# Mutational analysis of a minibinder against a Klebsiella glycosyltransferase

The target is a glycosyltransferase family 4 protein from Klebsiella pneumoniae.

Target sequence: PVVVNAIKQGENTQLTNKRVGFIGRLSEEKGFLEYCELAKNNRNYTFFAAGNYISEKEKERLSKFSNDANVNVLGYVTVEKFFNMVDIVILPIKWNEPFGRVVVESVLAGKLVISRKVGSLPELSQILPNIRLVDSLIDEFDEVVNSAVMSEVSEDVKKMFSPDNVANKYISAYKM

Starting minibinder: AEEILRRVYLKHKKYYLQMRARYRYARANRGKGVSEDDYLVAKDDYLQAKDNYLFPKAVFFGYLAQ

All structures, and all effects of mutations on binding, are computed rather than measured.

## 1. p.Val8His and p.Val59Trp

Val8, in the binder's first helix, rests against target Ser120, Glu123 and Leu124, while Val59, in its second, meets target Phe161. The mutant scores below the starting design, which remains the incumbent. The histidine hydrogen-bonds to target Ser120 but leaves Glu123. The tryptophan reaches target Gly100 and Val104, and binder Phe55 loses contact with Val104. Either larger side chain may crowd its site.

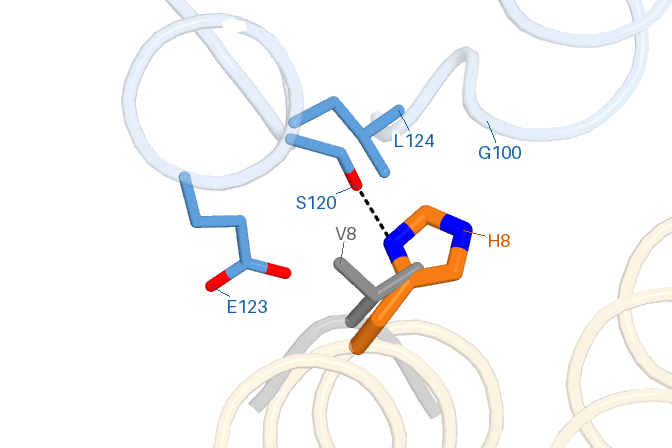
Binder p.Val8His, with the old side chain gray, the new one orange, and target Gly100, Ser120, Glu123 and Leu124 blue. The close-ups each come from a single predicted structure, whose polar contacts are dashed; a bond that most other predictions lack is treated as absent in the text.

## 2. p.Ala1Met and p.Phe55Gln

The binder's N-terminal Ala1 only grazes target Met160, and its second-helix Phe55 lies against target Arg101, Val104 and Phe161. This mutant ranks higher and becomes the incumbent. The methionine contacts target Ile127 and Met160, whereas the glutamine retains only Val104. Binder Ala58 and Val59 gain contact with target Val166 and Met160, respectively. Better hydrophobic coverage may explain the gain, although neither mutation is tested alone.

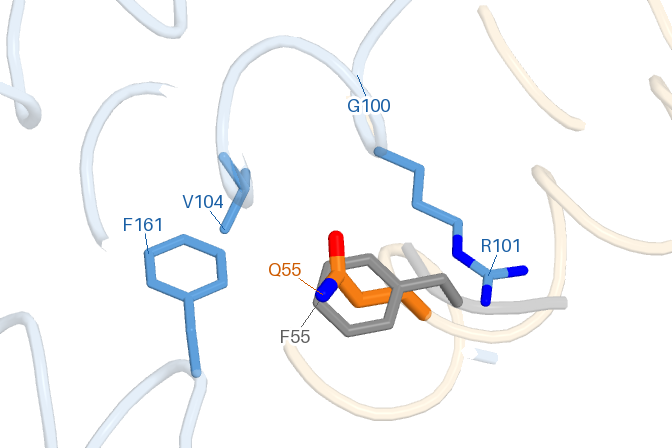
Binder p.Phe55Gln beside target Gly100, Arg101, Val104 and Phe161.

## 3. p.Ile4Val and p.Asp45Ala

Binder Ile4, in the first helix, touches target Glu123, Gln126 and Ile127; Asp45, in the second, forms salt bridges with target Arg25 and Lys30. The pair is predicted to diminish binding and is discarded. The valine no longer reaches Gln126, and the alanine merely brushes target Glu29. Lost packing, lost charge pairing or both probably outweigh a new salt bridge between binder Arg22 and target Glu29.

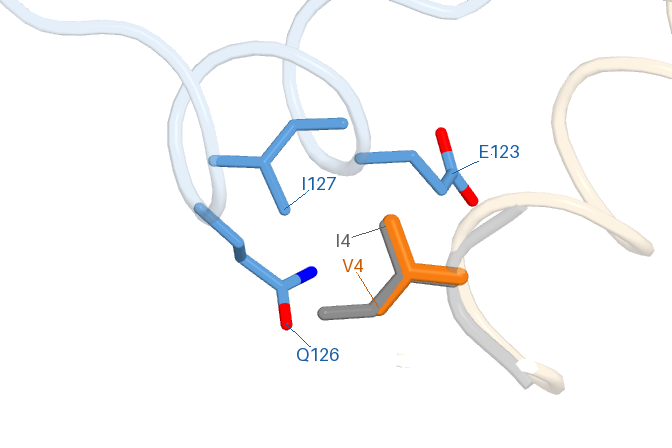
Binder p.Ile4Val with target Glu123, Gln126 and Ile127.

## 4. p.Lys11Tyr and p.Val59Glu

In the first helix, binder Lys11 pairs with target Glu123 and hydrogen-bonds to the Gly119 backbone. Binder Val59 sits against target Met160 and Phe161. The mutant is inferior by the score, so the incumbent stands. The tyrosine bonds to the backbone of target Asn96 but cannot replace the salt bridge, and the glutamate puts a charge against nonpolar Phe161 while losing Met160. Either change could be costly.

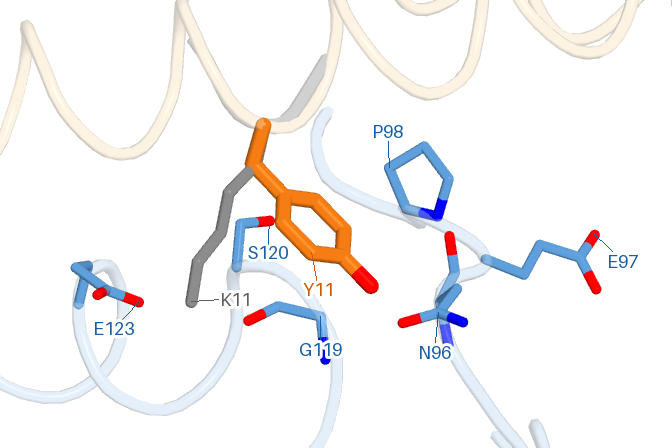
Binder p.Lys11Tyr among target Asn96, Pro98, Gly119, Ser120 and Glu123.

## 5. p.Asp37Glu and p.Gln48Val

Both positions lie in the binder's second helix, where Asp37 hydrogen-bonds to target Ser55, near the like-charged Glu58, and Gln48 skims target Lys30. The mutant scores level with the incumbent and is not retained. The glutamate exchanges the hydrogen bond for contact with target Ile54 but stays near Glu58, while the valine finds no lasting partner. These gains and losses may cancel.

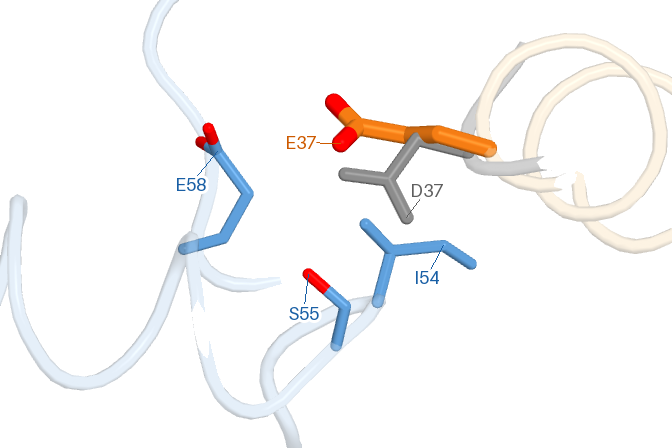
Binder p.Asp37Glu near target Ile54, Ser55 and Glu58.

## 6. p.Ile4Leu and p.Pro56Phe

Binder Ile4 contacts target Glu123, Gln126 and Ile127, whereas binder Pro56, within the second helix, has no persistent target contact. The mutations are predicted to stabilize the complex, and both are carried forward.

The leucine keeps the same partners. The phenylalanine settles against target Gly100, Arg101, Val104 and Leu124, and binder Asn52 gains a hydrogen bond to the Arg101 backbone, although binder Gln55 and Ala58 lose their packing against target Val104 and Val166. Filling this largely nonpolar site is a plausible cause, as is removing a proline, which tends to distort helices. The leucine's share cannot be separated.

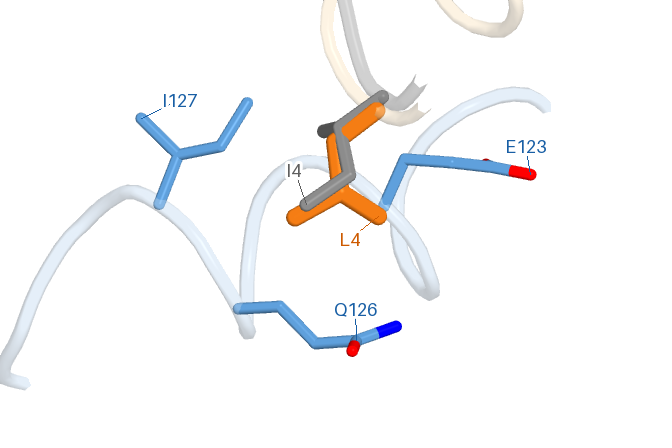
Binder p.Ile4Leu against target Glu123, Gln126 and Ile127.

## 7. p.Asp51Asn and p.Gly62Arg

In the incumbent's second helix, Asp51 forms a salt bridge with target Arg101, and Gly62 scarcely reaches target Lys169. Predicted binding is essentially unchanged, and the incumbent stays. The asparagine hydrogen-bonds to Arg101, the new arginine meets target Asn165, and binder Arg7 gains a salt bridge with target Glu123. Together these may offset the lost ion pair.

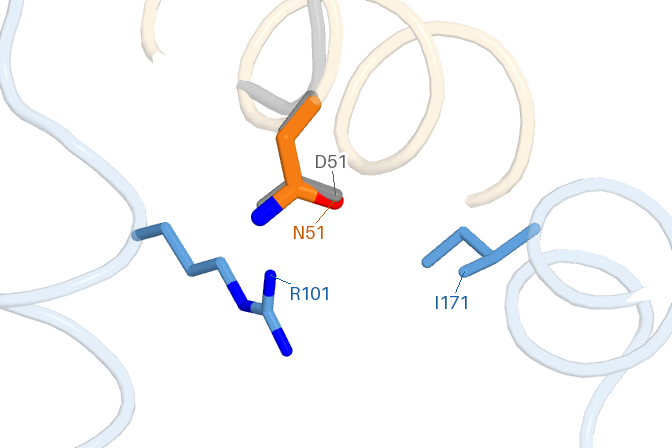
Binder p.Asp51Asn with target Arg101 and Ile171.

## 8. p.Tyr15Trp and p.Leu54Glu

Binder Tyr15, in the first helix, lies on target Glu97 and Pro98; Leu54, in the binder's second, makes no sustained contact. The mutant ranks alongside the incumbent and is set aside. The tryptophan covers the same residues and the glutamate stays clear of the target, suggesting that either aromatic ring serves at position 15.

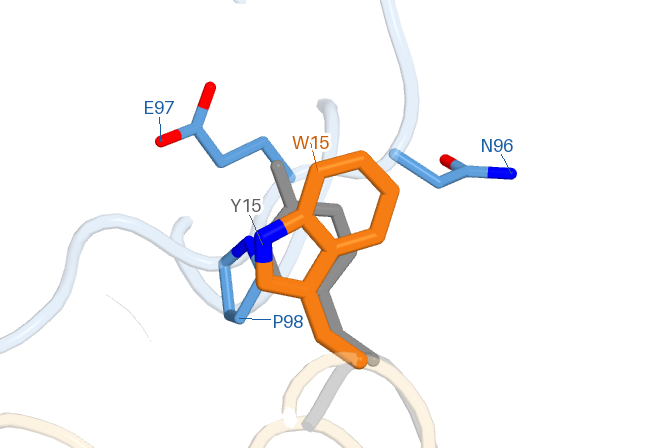
Binder p.Tyr15Trp beside target Asn96, Glu97 and Pro98.

## 9. p.Asp45Asn and p.Gln48Leu

Binder Asp45 pairs with target Arg25 and Lys30, and in the current incumbent Gln48 hydrogen-bonds to that lysine. The mutant scores about the same and is not adopted. The asparagine hydrogen-bonds to target Arg25, Glu29 and Lys30, while the leucine finds target Phe99. A neutral polar residue may therefore suffice at position 45, though the leucine's packing could mask a cost.

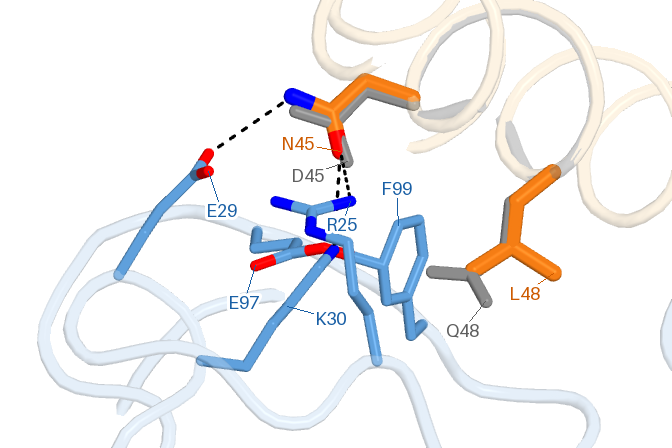
Binder p.Asp45Asn and p.Gln48Leu with target Arg25, Glu29, Lys30 and Phe99.

## 10. p.Gln18Glu and p.Ala58Gln

Binder Gln18, in the first helix, has no regular target partner, and Ala58, in the second, lightly brushes target Val166 and Tyr170. By the score the mutant is equivalent, leaving the incumbent in place. The glutamate remains unengaged, and the new glutamine leans on Val166, a contact that apparently adds little.

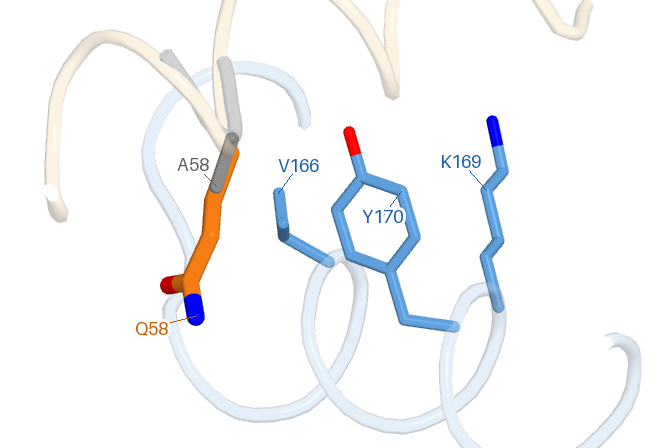
Binder p.Ala58Gln near target Val166, Lys169 and Tyr170.

## 11. p.His12Asn and p.Gln48Asn

The binder's first-helix His12 touches target Pro98 and hydrogen-bonds to the Gly100 backbone, while its Gln48 bonds to target Lys30. The ranking hardly moves, and neither mutation is kept. Binder Asn12 holds Pro98 and bonds to target Ser120 instead, perhaps an even exchange. The shorter Asn48 loses Lys30, which suggests that this bond is dispensable.

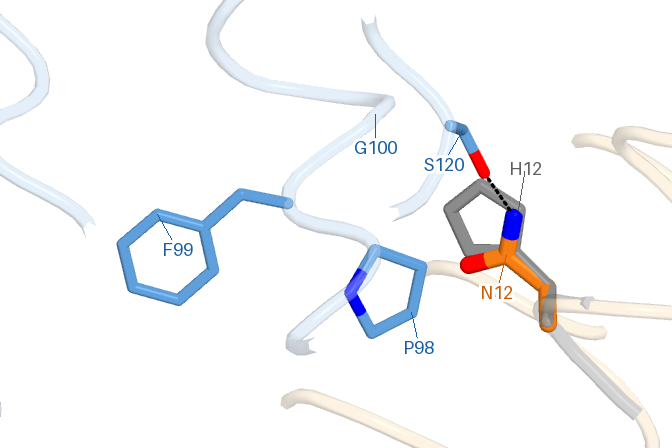
Binder p.His12Asn among target Pro98, Phe99, Gly100 and Ser120.

## 12. p.Val8Asp and p.Lys11Arg

Binder Val8 nestles among target Ser120, Glu123 and Leu124, and binder Lys11 engages target Gly119, Ser120 and Glu123. Predicted to destabilize the complex, this mutant is dropped. The aspartate hydrogen-bonds to Ser120 but brings a charge against Leu124; the arginine keeps the Glu123 salt bridge but loses the Gly119 backbone bond. Binder Leu5 and Arg7 also lose packing. As with histidine earlier, polarity at position 8 may be unfavorable, though both mutants carry a second change.

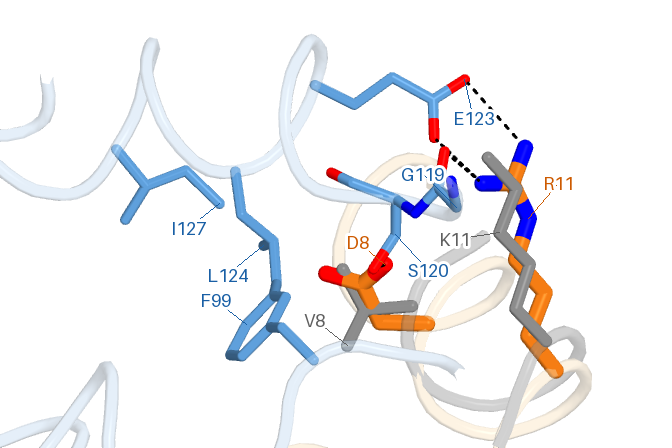
Binder p.Val8Asp and p.Lys11Arg with target Gly119, Ser120, Glu123 and Leu124.

## 13. p.Arg7Lys and p.Phe56Ile

Binder Arg7, in the first helix, rests on target Glu123, and binder Phe56 covers target Gly100, Arg101, Val104 and Leu124. The mutant scores on a par with the incumbent, which is retained. The lysine preserves the Glu123 contact, the isoleucine touches only Gly100, and binder Gln55 gains a hydrogen bond to the Arg101 backbone. That bond may compensate, or replacing proline may matter more than adding an aromatic ring.

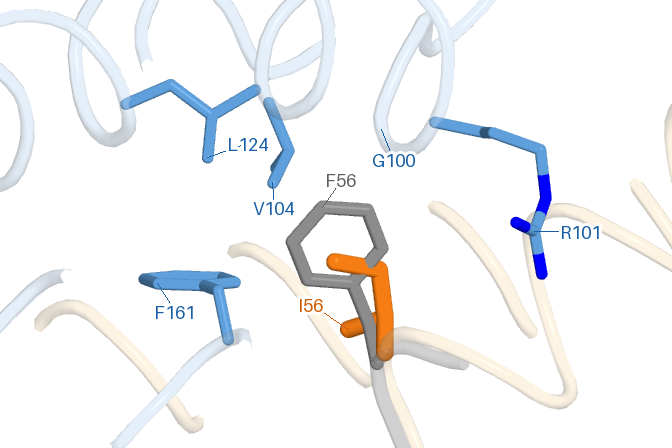
Binder p.Phe56Ile facing target Gly100, Arg101, Val104 and Leu124.

## 14. p.Asp37Tyr and p.Ala58Ile

Binder Asp37 contacts target Ile54 and bonds to Ser55 near Glu58, while binder Ala58 is at the fringe of target Val166 and Tyr170. No clear change in binding is predicted, and the incumbent continues. The tyrosine bonds to target Glu29 and lies against Ile54 and Glu58, and the isoleucine meets Val166. Relief of charge repulsion may be balanced by losing the Ser55 bond and the contact between binder Val41 and target Ile54.

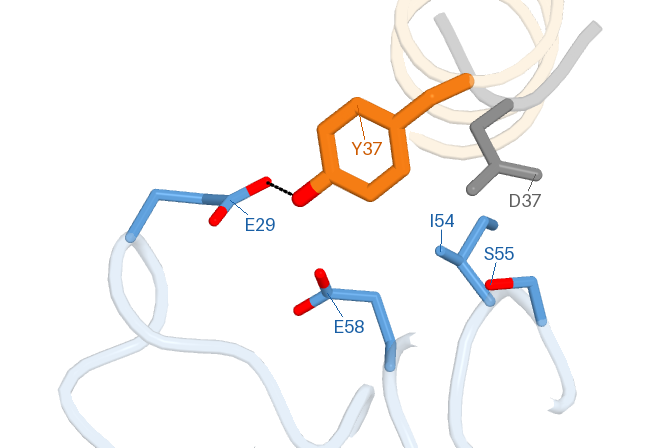
Binder p.Asp37Tyr with target Glu29, Ile54, Ser55 and Glu58.

## 15. p.Tyr15Trp and p.Asp44Gln

Binder Tyr15 covers target Glu97 and Pro98, and binder Asp44, in the second helix, forms a salt bridge with target Arg25. The mutant ranks about level and is not taken forward. The tryptophan extends to target Asn96, the glutamine hydrogen-bonds to Arg25, and binder Arg7 pairs with target Glu123. Keeping a polar link to Arg25 may soften the loss of charge.

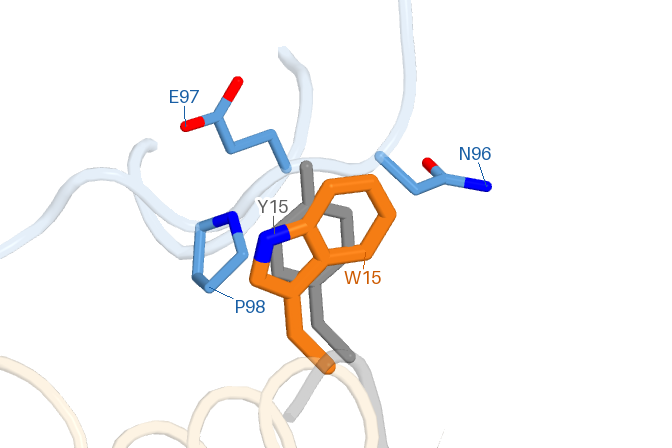
Binder p.Tyr15Trp against target Asn96, Glu97 and Pro98.

## The resulting design and the target's preferences

The best design overall is mutant 6, which carries p.Ala1Met, p.Ile4Leu, p.Phe55Gln and p.Pro56Phe. It ranks higher than the start, and its interface is predicted with confidence.

Final sequence: MEELLRRVYLKHKKYYLQMRARYRYARANRGKGVSEDDYLVAKDDYLQAKDNYLQFKAVFFGYLAQ

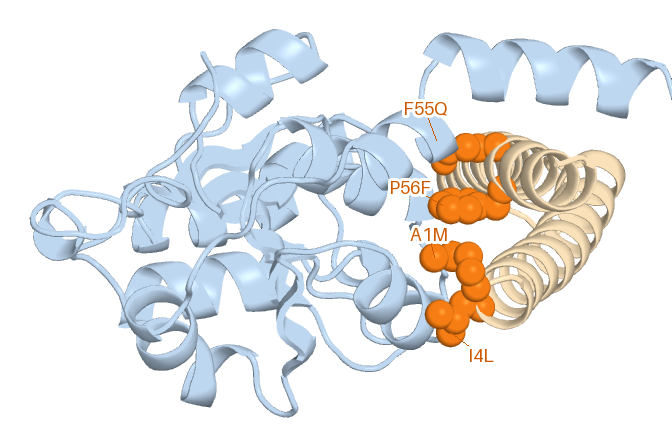
The final complex, with the target pale blue, the binder pale orange and side chains that differ from the start as orange spheres.

The predictions favor nonpolar coverage of target Val104, Leu124, Ile127, Met160 and Phe161, supplied by binder Met1, Leu4, Leu5, Val8, Phe56 and Val59. Position 56 appears to suit phenylalanine or isoleucine over proline, while position 55 accepts glutamine. Lysine is favored at binder position 11, where it reaches both target Glu123 and the Gly119 backbone. Around target Pro98, the binder does well with a hydrogen-bonding residue at 12 and an aromatic ring at 15.

Opposite target Arg25, Lys30 and Arg101, binder positions 44, 45 and 51 suit aspartate, although an amide that preserves hydrogen bonding is tolerated at each. The changes tried at 37, 48, 58 and 62 bring no evident benefit.

Because every mutation comes paired with another, the cautions are provisional. The predictions disfavor mutants that put polar residues at 8, replace lysine at 11, shorten the side chain at 4, strip the polar group from 45, or place a bulky or charged residue at 59.